Shaping a minibinder to the surface of a bacterial PIN domain nuclease

The binder covers a largely helical surface of a bacterial PIN domain nuclease, where hydrophobic side chains lie among charged ones and exposed backbone groups. All structures and binding outcomes described here are computed, and only experiments could confirm them.

The target sequence is: MGRGGGRENLRGQNRRAHGRAVRILDTDTCIEILRGNRTVIERRAAVLDVVVTTWVTAAELYFGAAVSKAPDGNRTVVDDFLQSTAAIDMDFRAARTFGEIKALLQRRGEMVPDADLLIGAIALARAATLITGNSRHFARMPGLQCEDWIHP

The starting binder, a helical protein of 91 residues, is: MMTLSESFRELSRRLEGVDNIDDIVALLVRAINRDPRLRRLFERNAKKGFSPEKFVDHFRKFLKAAPDEEERNQIIREFVFLLFVIALYSQ

Structure prediction before any mutation:
Amino acid sequence: MGRGGGRENLRGQNRRAHGRAVRILDTDTCIEILRGNRTVIERRAAVLDVVVTTWVTAAELYFGAAVSKAPDGNRTVVDDFLQSTAAIDMDFRAARTFGEIKALLQRRGEMVPDADLLIGAIALARAATLITGNSRHFARMPGLQCEDWIHP
Amino acid sequence: MMTLSESFRELSRRLEGVDNIDDIVALLVRAINRDPRLRRLFERNAKKGFSPEKFVDHFRKFLKAAPDEEERNQIIREFVFLLFVIALYSQ
């Protein structure tokens, strides 16, 4: 399986799990899939729910490819990954959520990288579970549900 | 000679053109058995609990649960990509 409004382009990709939770892969989880991590891949293959990533993660993956030892080959792997796993955009709700949580964290003197905040805000806006091995970062974002595929 | 990535893109396109779920699964199984890299991968990973049979069972189950062709094709792309990265980085 894989709704949204017209802004997210997920409707055709994610309907195998009608009414099921959406899971969003963070960047590190995507990297572990691309590295052939068997634990993560077996979990990915076993999940019937809709699984997507974000264009924030896609940007980070393309940067990683560009600075790697084999930029062209690694870019092709990222291209292929994004054909197999849809990336969703930040929308109006995610943008609002990002600003509110960033202001909250700043008032508390807590630091979370902007890319992580964007990913978490997208997950919150979609009421999706975030798949991440870095639960400490994301625990700072109120209401965000997390699941860890990297550390069994 | 095709690259590994091109071979898996071609496999995905071939499977997406097939209407019958049992035929889709049979073609994937054939592709696994005919590719020395995938065959070697599954032999190595059997000791670590990764099973080609489980992988194929999940594939079949998810295809049967797909509500339409678009979701079925997405499942195909997902599973073919997982085979690709396993083949690329197998130990």

The binder's fifth helix lies across target L34, I41, A45, V77 and S84, and its fourth helix covers target A45 and A46. Charged target residues, including R38, E42, R44 and D80, border this patch. Each mutant is built on the running best, initially the starting binder, and compared with it. Substitutions are always in the binder and are kept only where stated.

The first mutant changes S to V at position 5 and A to K at position 66, and the modelled interface deteriorates sharply. Binder S5, in the first helix, hydrogen bonds to target D80, which valine's side chain cannot do. Loop residue A66 grazes target R16, so lysine might meet repulsion there. The mutant has no reliable predicted placement, leaving both explanations tentative.

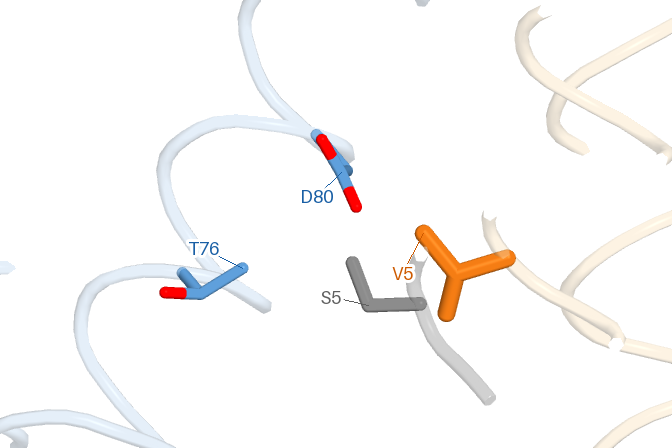
S to V at position 5 near target T76 and D80, with the old side chain gray, the new one orange and target residues blue. Dashes in these pictures mark polar contacts in a single prediction; a bond that most other predictions lack is treated as absent in the text.

With R to Y at position 9 and F to Y at position 81, the modelled interface deteriorates. Binder R9 forms a salt bridge with target D80, while binder F81 rests against target L34, D80, F81 and S84. The tyrosines remove a charge and add a hydroxyl to a partly hydrophobic site. Either could matter, but the binding arrangement is too uncertain to tell.

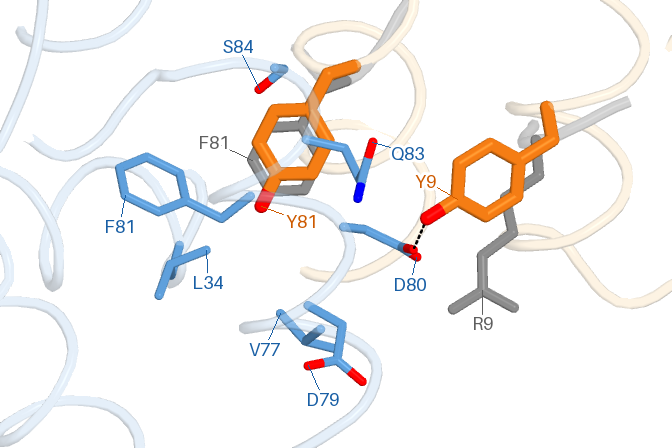
R to Y at position 9 and F to Y at position 81, with target L34, V77, D80, F81 and S84.

Combining R to P at position 9 with L to A at position 82 makes the modelled interface deteriorate. Proline gives up the bridge to target D80 and tends to disrupt helices. Alanine has little of the bulk that binder L82 lays against target I41, R44 and A45. No dependable docked structure emerges to separate these effects.

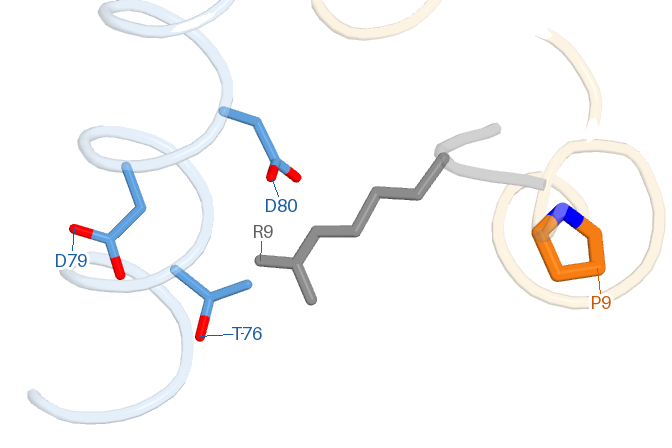
R to P at position 9, overlaid on the earlier design's pose, with target T76, D79 and D80.

The next mutant carries N to E at position 45 and F to W at position 62, and the modelled interface improves greatly. In the third helix, glutamate turns a hydrogen bond with target R38 into a salt bridge. In the fourth, tryptophan keeps phenylalanine's contact with target V47 and L48 and adds hydrogen bonds to the backbone of target A45 and V47. Either change may contribute, and both enter the running best.

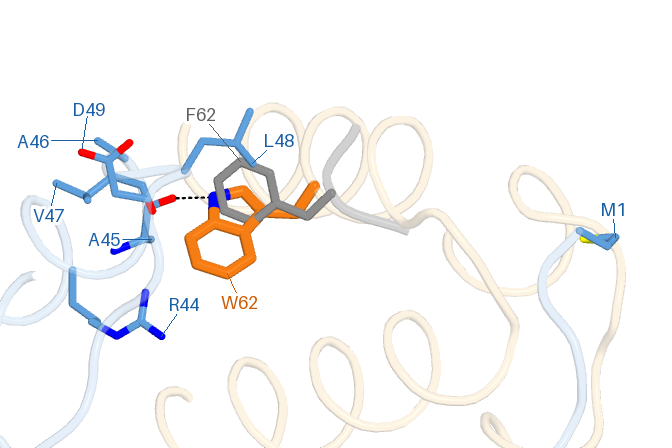
F to W at position 62, with target R44, A45, V47 and L48.

After N to E at position 33 and L to S at position 82, the modelled interface deteriorates severely. Binder N33, in the second helix, has no lasting target contact, whereas binder L82 lies against target I41 and R44. Lost packing is a possible cause, but the mutant cannot be placed with confidence, and an indirect effect of the new charge is also possible.

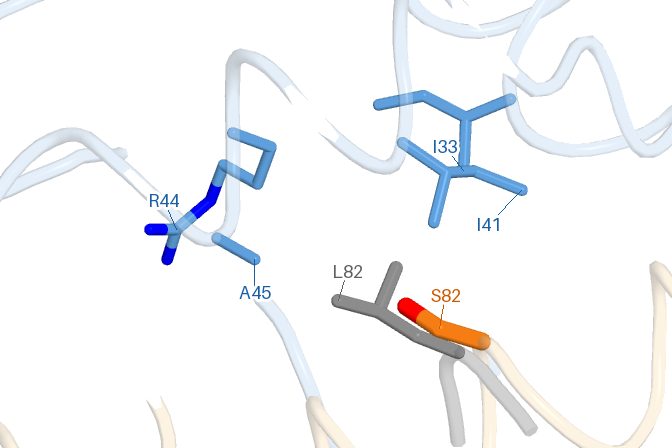
L to S at position 82, with target I33, I41, R44 and A45.

When D to L at position 19 accompanies F to V at position 81, the modelled interface deteriorates sharply. Binder D19 is a loop residue that does not steadily engage the target. Valine is too short to cover the same ground as the ring of binder F81, from target L34 to S84. That loss is the likelier cause, although the mutant's position on the target is unresolved.

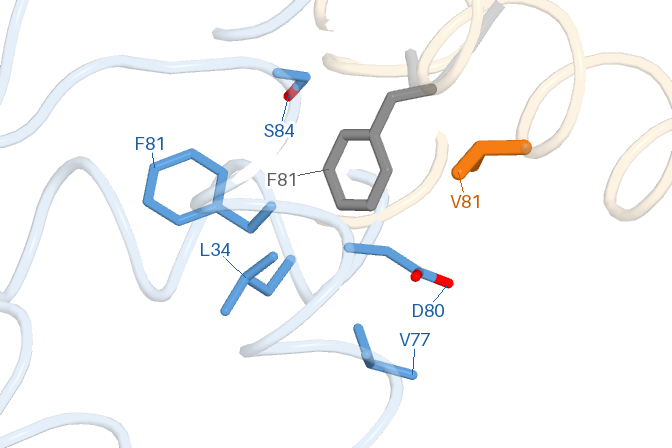
F to V at position 81, overlaid on the earlier design's pose, with target L34, V77, D80, F81 and S84.

Substituting W to A at position 62 and E to Q at position 78 improves the modelled interface greatly. Alanine surrenders tryptophan's hydrogen bonds and only brushes target L48. In the fifth helix, glutamine replaces a salt bridge to target R44 with a hydrogen bond and packing. Meanwhile, binder K54 gains a salt bridge and binder H58 a hydrogen bond to target E42, and binder K48 no longer crowds the like charge of target R38. Perhaps the smaller residue lets the fourth helix settle differently, though neither substitution is tested alone. Both are carried forward.

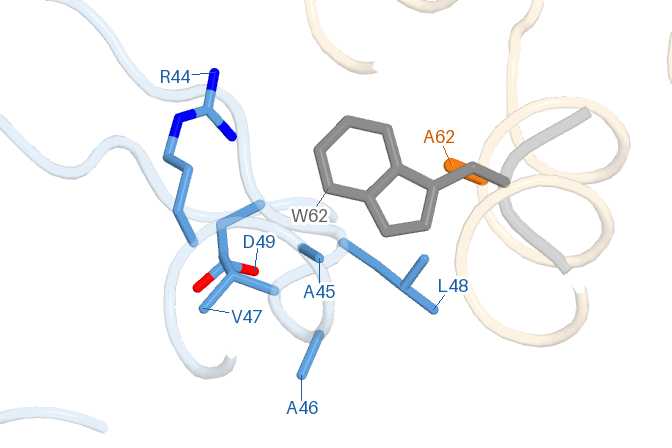
W to A at position 62, with target R44, A45, V47 and L48.

With H to L at position 58 and R to S at position 77, the modelled interface deteriorates steeply. Leucine still covers target A45 and A46 but cannot hydrogen bond to target E42. Serine stays against target S84 but loses arginine's bond to the backbone of target Q83. Packing alone seems a poor replacement for these polar contacts.

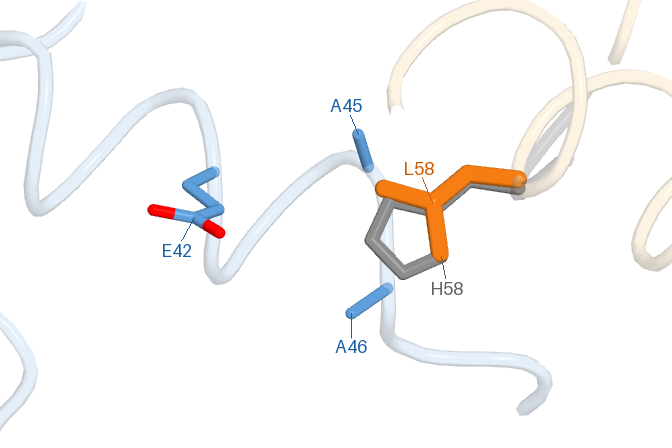
H to L at position 58, with target E42, A45 and A46.

A mutant with H to Y at position 58 and Y to H at position 89 follows, and the modelled interface improves. Tyrosine preserves the hydrogen bond to target E42 and the cover over target A45 and A46, while also packing against E42. At the end of the fifth helix, histidine remains against target R35 and G36 and adds a hydrogen bond to the backbone of target L34. Each plausibly helps by combining a ring with a well-placed polar group. This mutant becomes the running best.

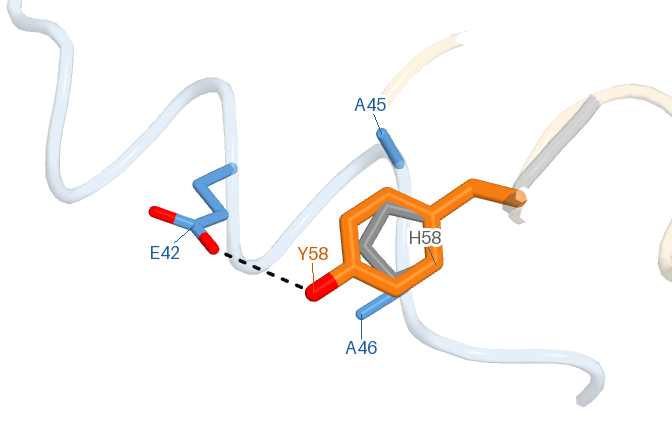
H to Y at position 58, with target E42, A45 and A46.

Changing F to L at position 50 and L to V at position 82 causes the modelled interface to deteriorate. Loop position 50 makes only glancing contact with either side chain. Valine at 82 retains target I41 but loses R44 and A45, and binder V85 and I86 lose their packing too. This suggests a looser seating of the fifth helix.

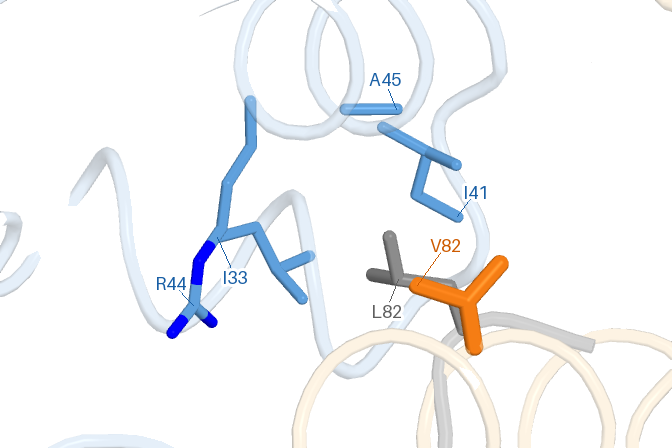
L to V at position 82, with target I33, I41, R44 and A45.

With R to Y at position 77 and H to D at position 89, the modelled interface deteriorates. Tyrosine still packs against target Q83 and S84 but lacks the bond to the Q83 backbone. Aspartate leaves target L34, R35 and G36 for a salt bridge with target R38. The new charge pair apparently does not repay the lost backbone hydrogen bonds.

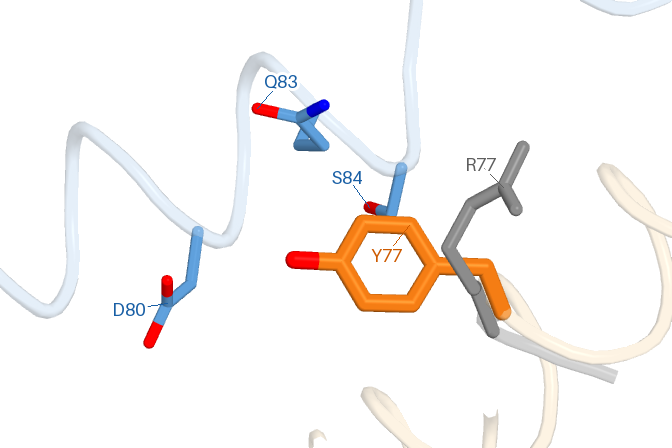
R to Y at position 77, with target D80, Q83 and S84.

Pairing L to S at position 82 with I to L at position 86 leaves the modelled interface essentially unchanged. Serine only skims target I41, while leucine at 86 packs on it as isoleucine did. Binder E45 and F50 gain packing against target R38, which may compensate. Leucine at 82 is therefore not indispensable in every setting.

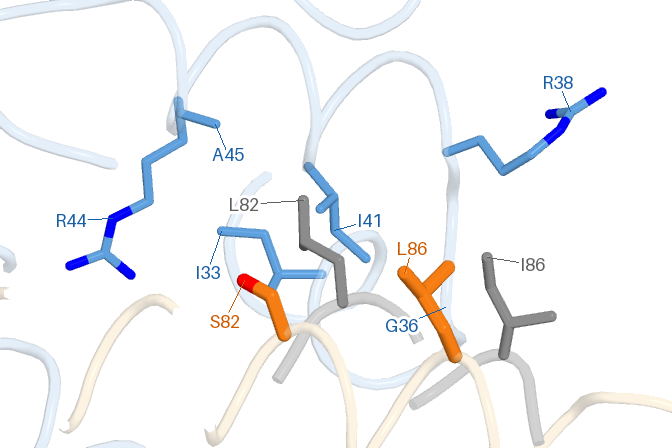
L to S at position 82 and I to L at position 86, with target R38, I41, R44 and A45.

For E to Q at position 45 and P to E at position 67, the modelled interface holds about steady. Position 45 exchanges its salt bridge with target R38 for a hydrogen bond involving backbone. Loop position 67, formerly just grazing target R20, gains a salt bridge with target R15. The changes may cancel, or both may matter little.

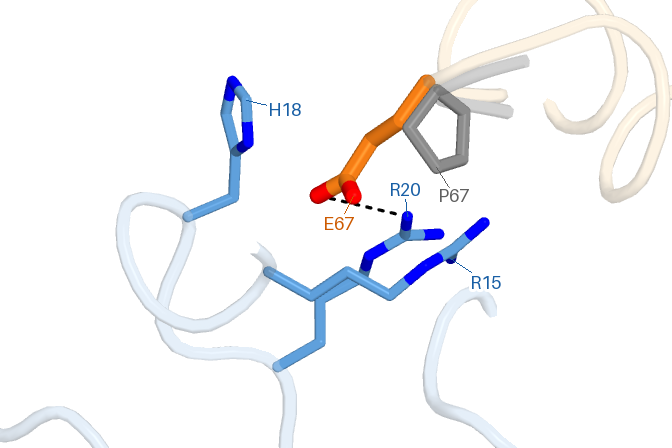
P to E at position 67, with target R15, H18 and R20.

The substitutions E to A at position 71 and V to A at position 85 make little difference to the modelled interface. The first removes a salt bridge to target R20, and the second trades packing on target L34 for faint contacts nearby. Binder Y58 also loses its hold on target E42. The contacts do not explain why these losses are tolerated.

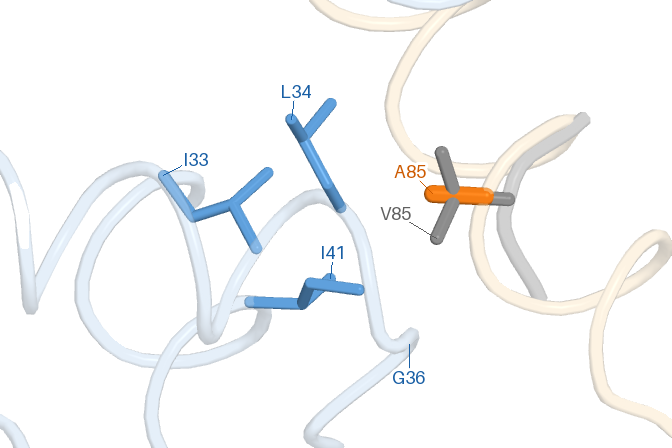
V to A at position 85, with target I33, L34, G36 and I41.

Given L to A at position 82 and V to Q at position 85, the modelled interface deteriorates. Glutamine stays against target L34 and bonds to its backbone, but alanine scarcely reaches target I41. Hydrogen bonds from binder Y58 to target E42 and binder Q78 to target R44 disappear, and binder K48 again approaches the like charge of target R38. These combined changes may outweigh the new bond.

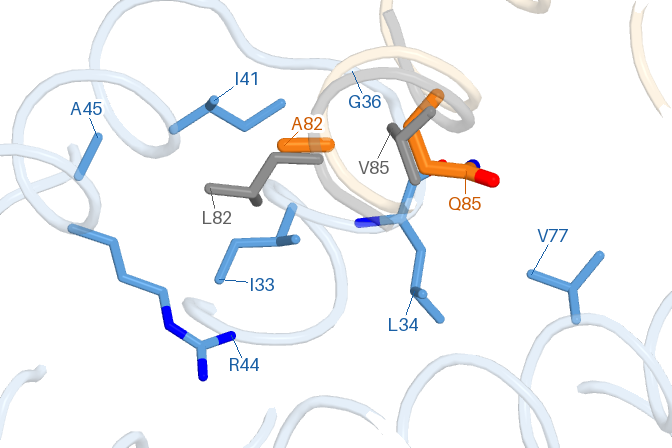
L to A at position 82 and V to Q at position 85, with target L34, I41, R44 and A45.

With R to H at position 9 and K to R at position 61, the modelled interface deteriorates. Histidine, usually uncharged, offers target D80 a hydrogen bond and packing in place of a salt bridge. Position 61, in the fourth helix, brushes target L48 either way. The lost charge pair is a plausible cause, as is binder K48 moving near target R38.

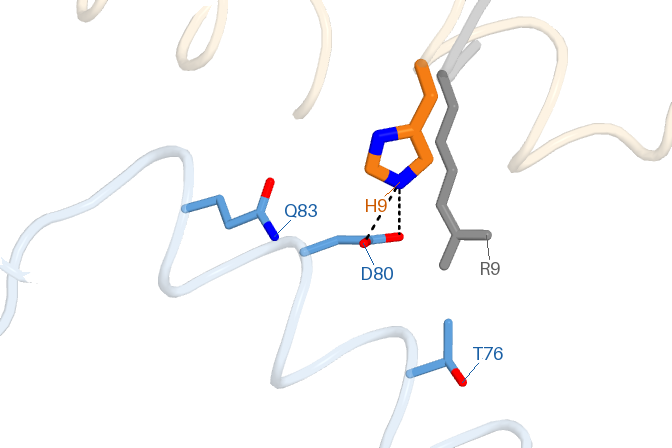
R to H at position 9, with target T76, D80 and Q83.

Introducing F to W at position 84 and I to D at position 86 makes the modelled interface deteriorate sharply. Tryptophan fails to keep phenylalanine's contact with target V77. Aspartate gains a salt bridge with target R38 but puts a charge against hydrophobic target I41. Lost packing and the cost of stripping water from that charge may both contribute.

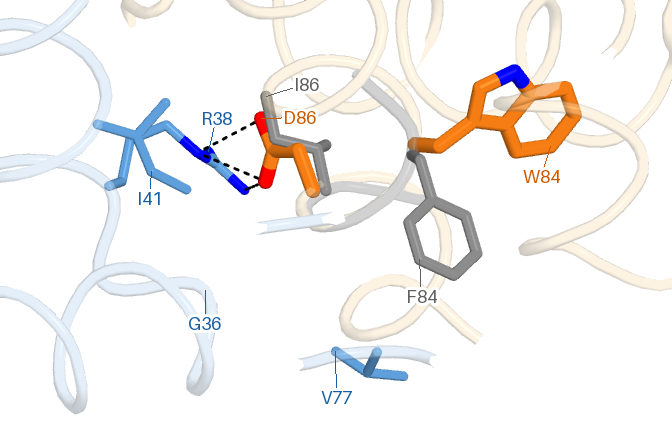
F to W at position 84 and I to D at position 86, with target G36, R38, I41 and V77.

The best design overall is the mutant that introduced Y58 and H89, which also carries E45, A62 and Q78. Its modelled interface is confidently placed and greatly improved over the start.

Its sequence is: MMTLSESFRELSRRLEGVDNIDDIVALLVRAINRDPRLRRLFEREAKKGFSPEKFVDYFRKALKAAPDEEERNQIIRQFVFLLFVIALHSQ

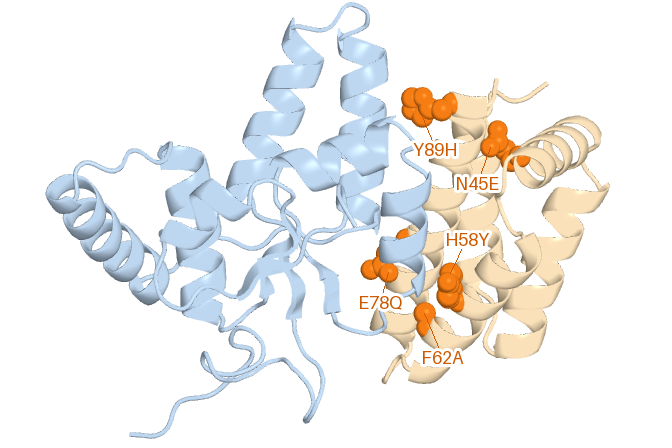
The final complex, with the target pale blue, the binder pale orange and side chains that differ from the start as orange spheres.

The predictions favor a hydrophobic fifth helix over target L34, I41, A45 and V77. On the binder, this means phenylalanine at 81 and 84, an aliphatic side chain at 86 and preferably leucine at 82, while position 85 can be small. Around that core, they favor binder R9 paired with target D80, Y58 and K54 facing target E42, Q78 against target R44, and R77 and H89 bonding to target backbone. Position 62 needs no bulk in this setting, and position 45 accepts glutamate or glutamine beside target R38.

Since substitutions come in pairs, these preferences remain inferences. The predictions argue against shrinking binder F81, removing the charge at 9, placing a charge against target I41, or giving up packing and backbone hydrogen bonds for another salt bridge to target R38.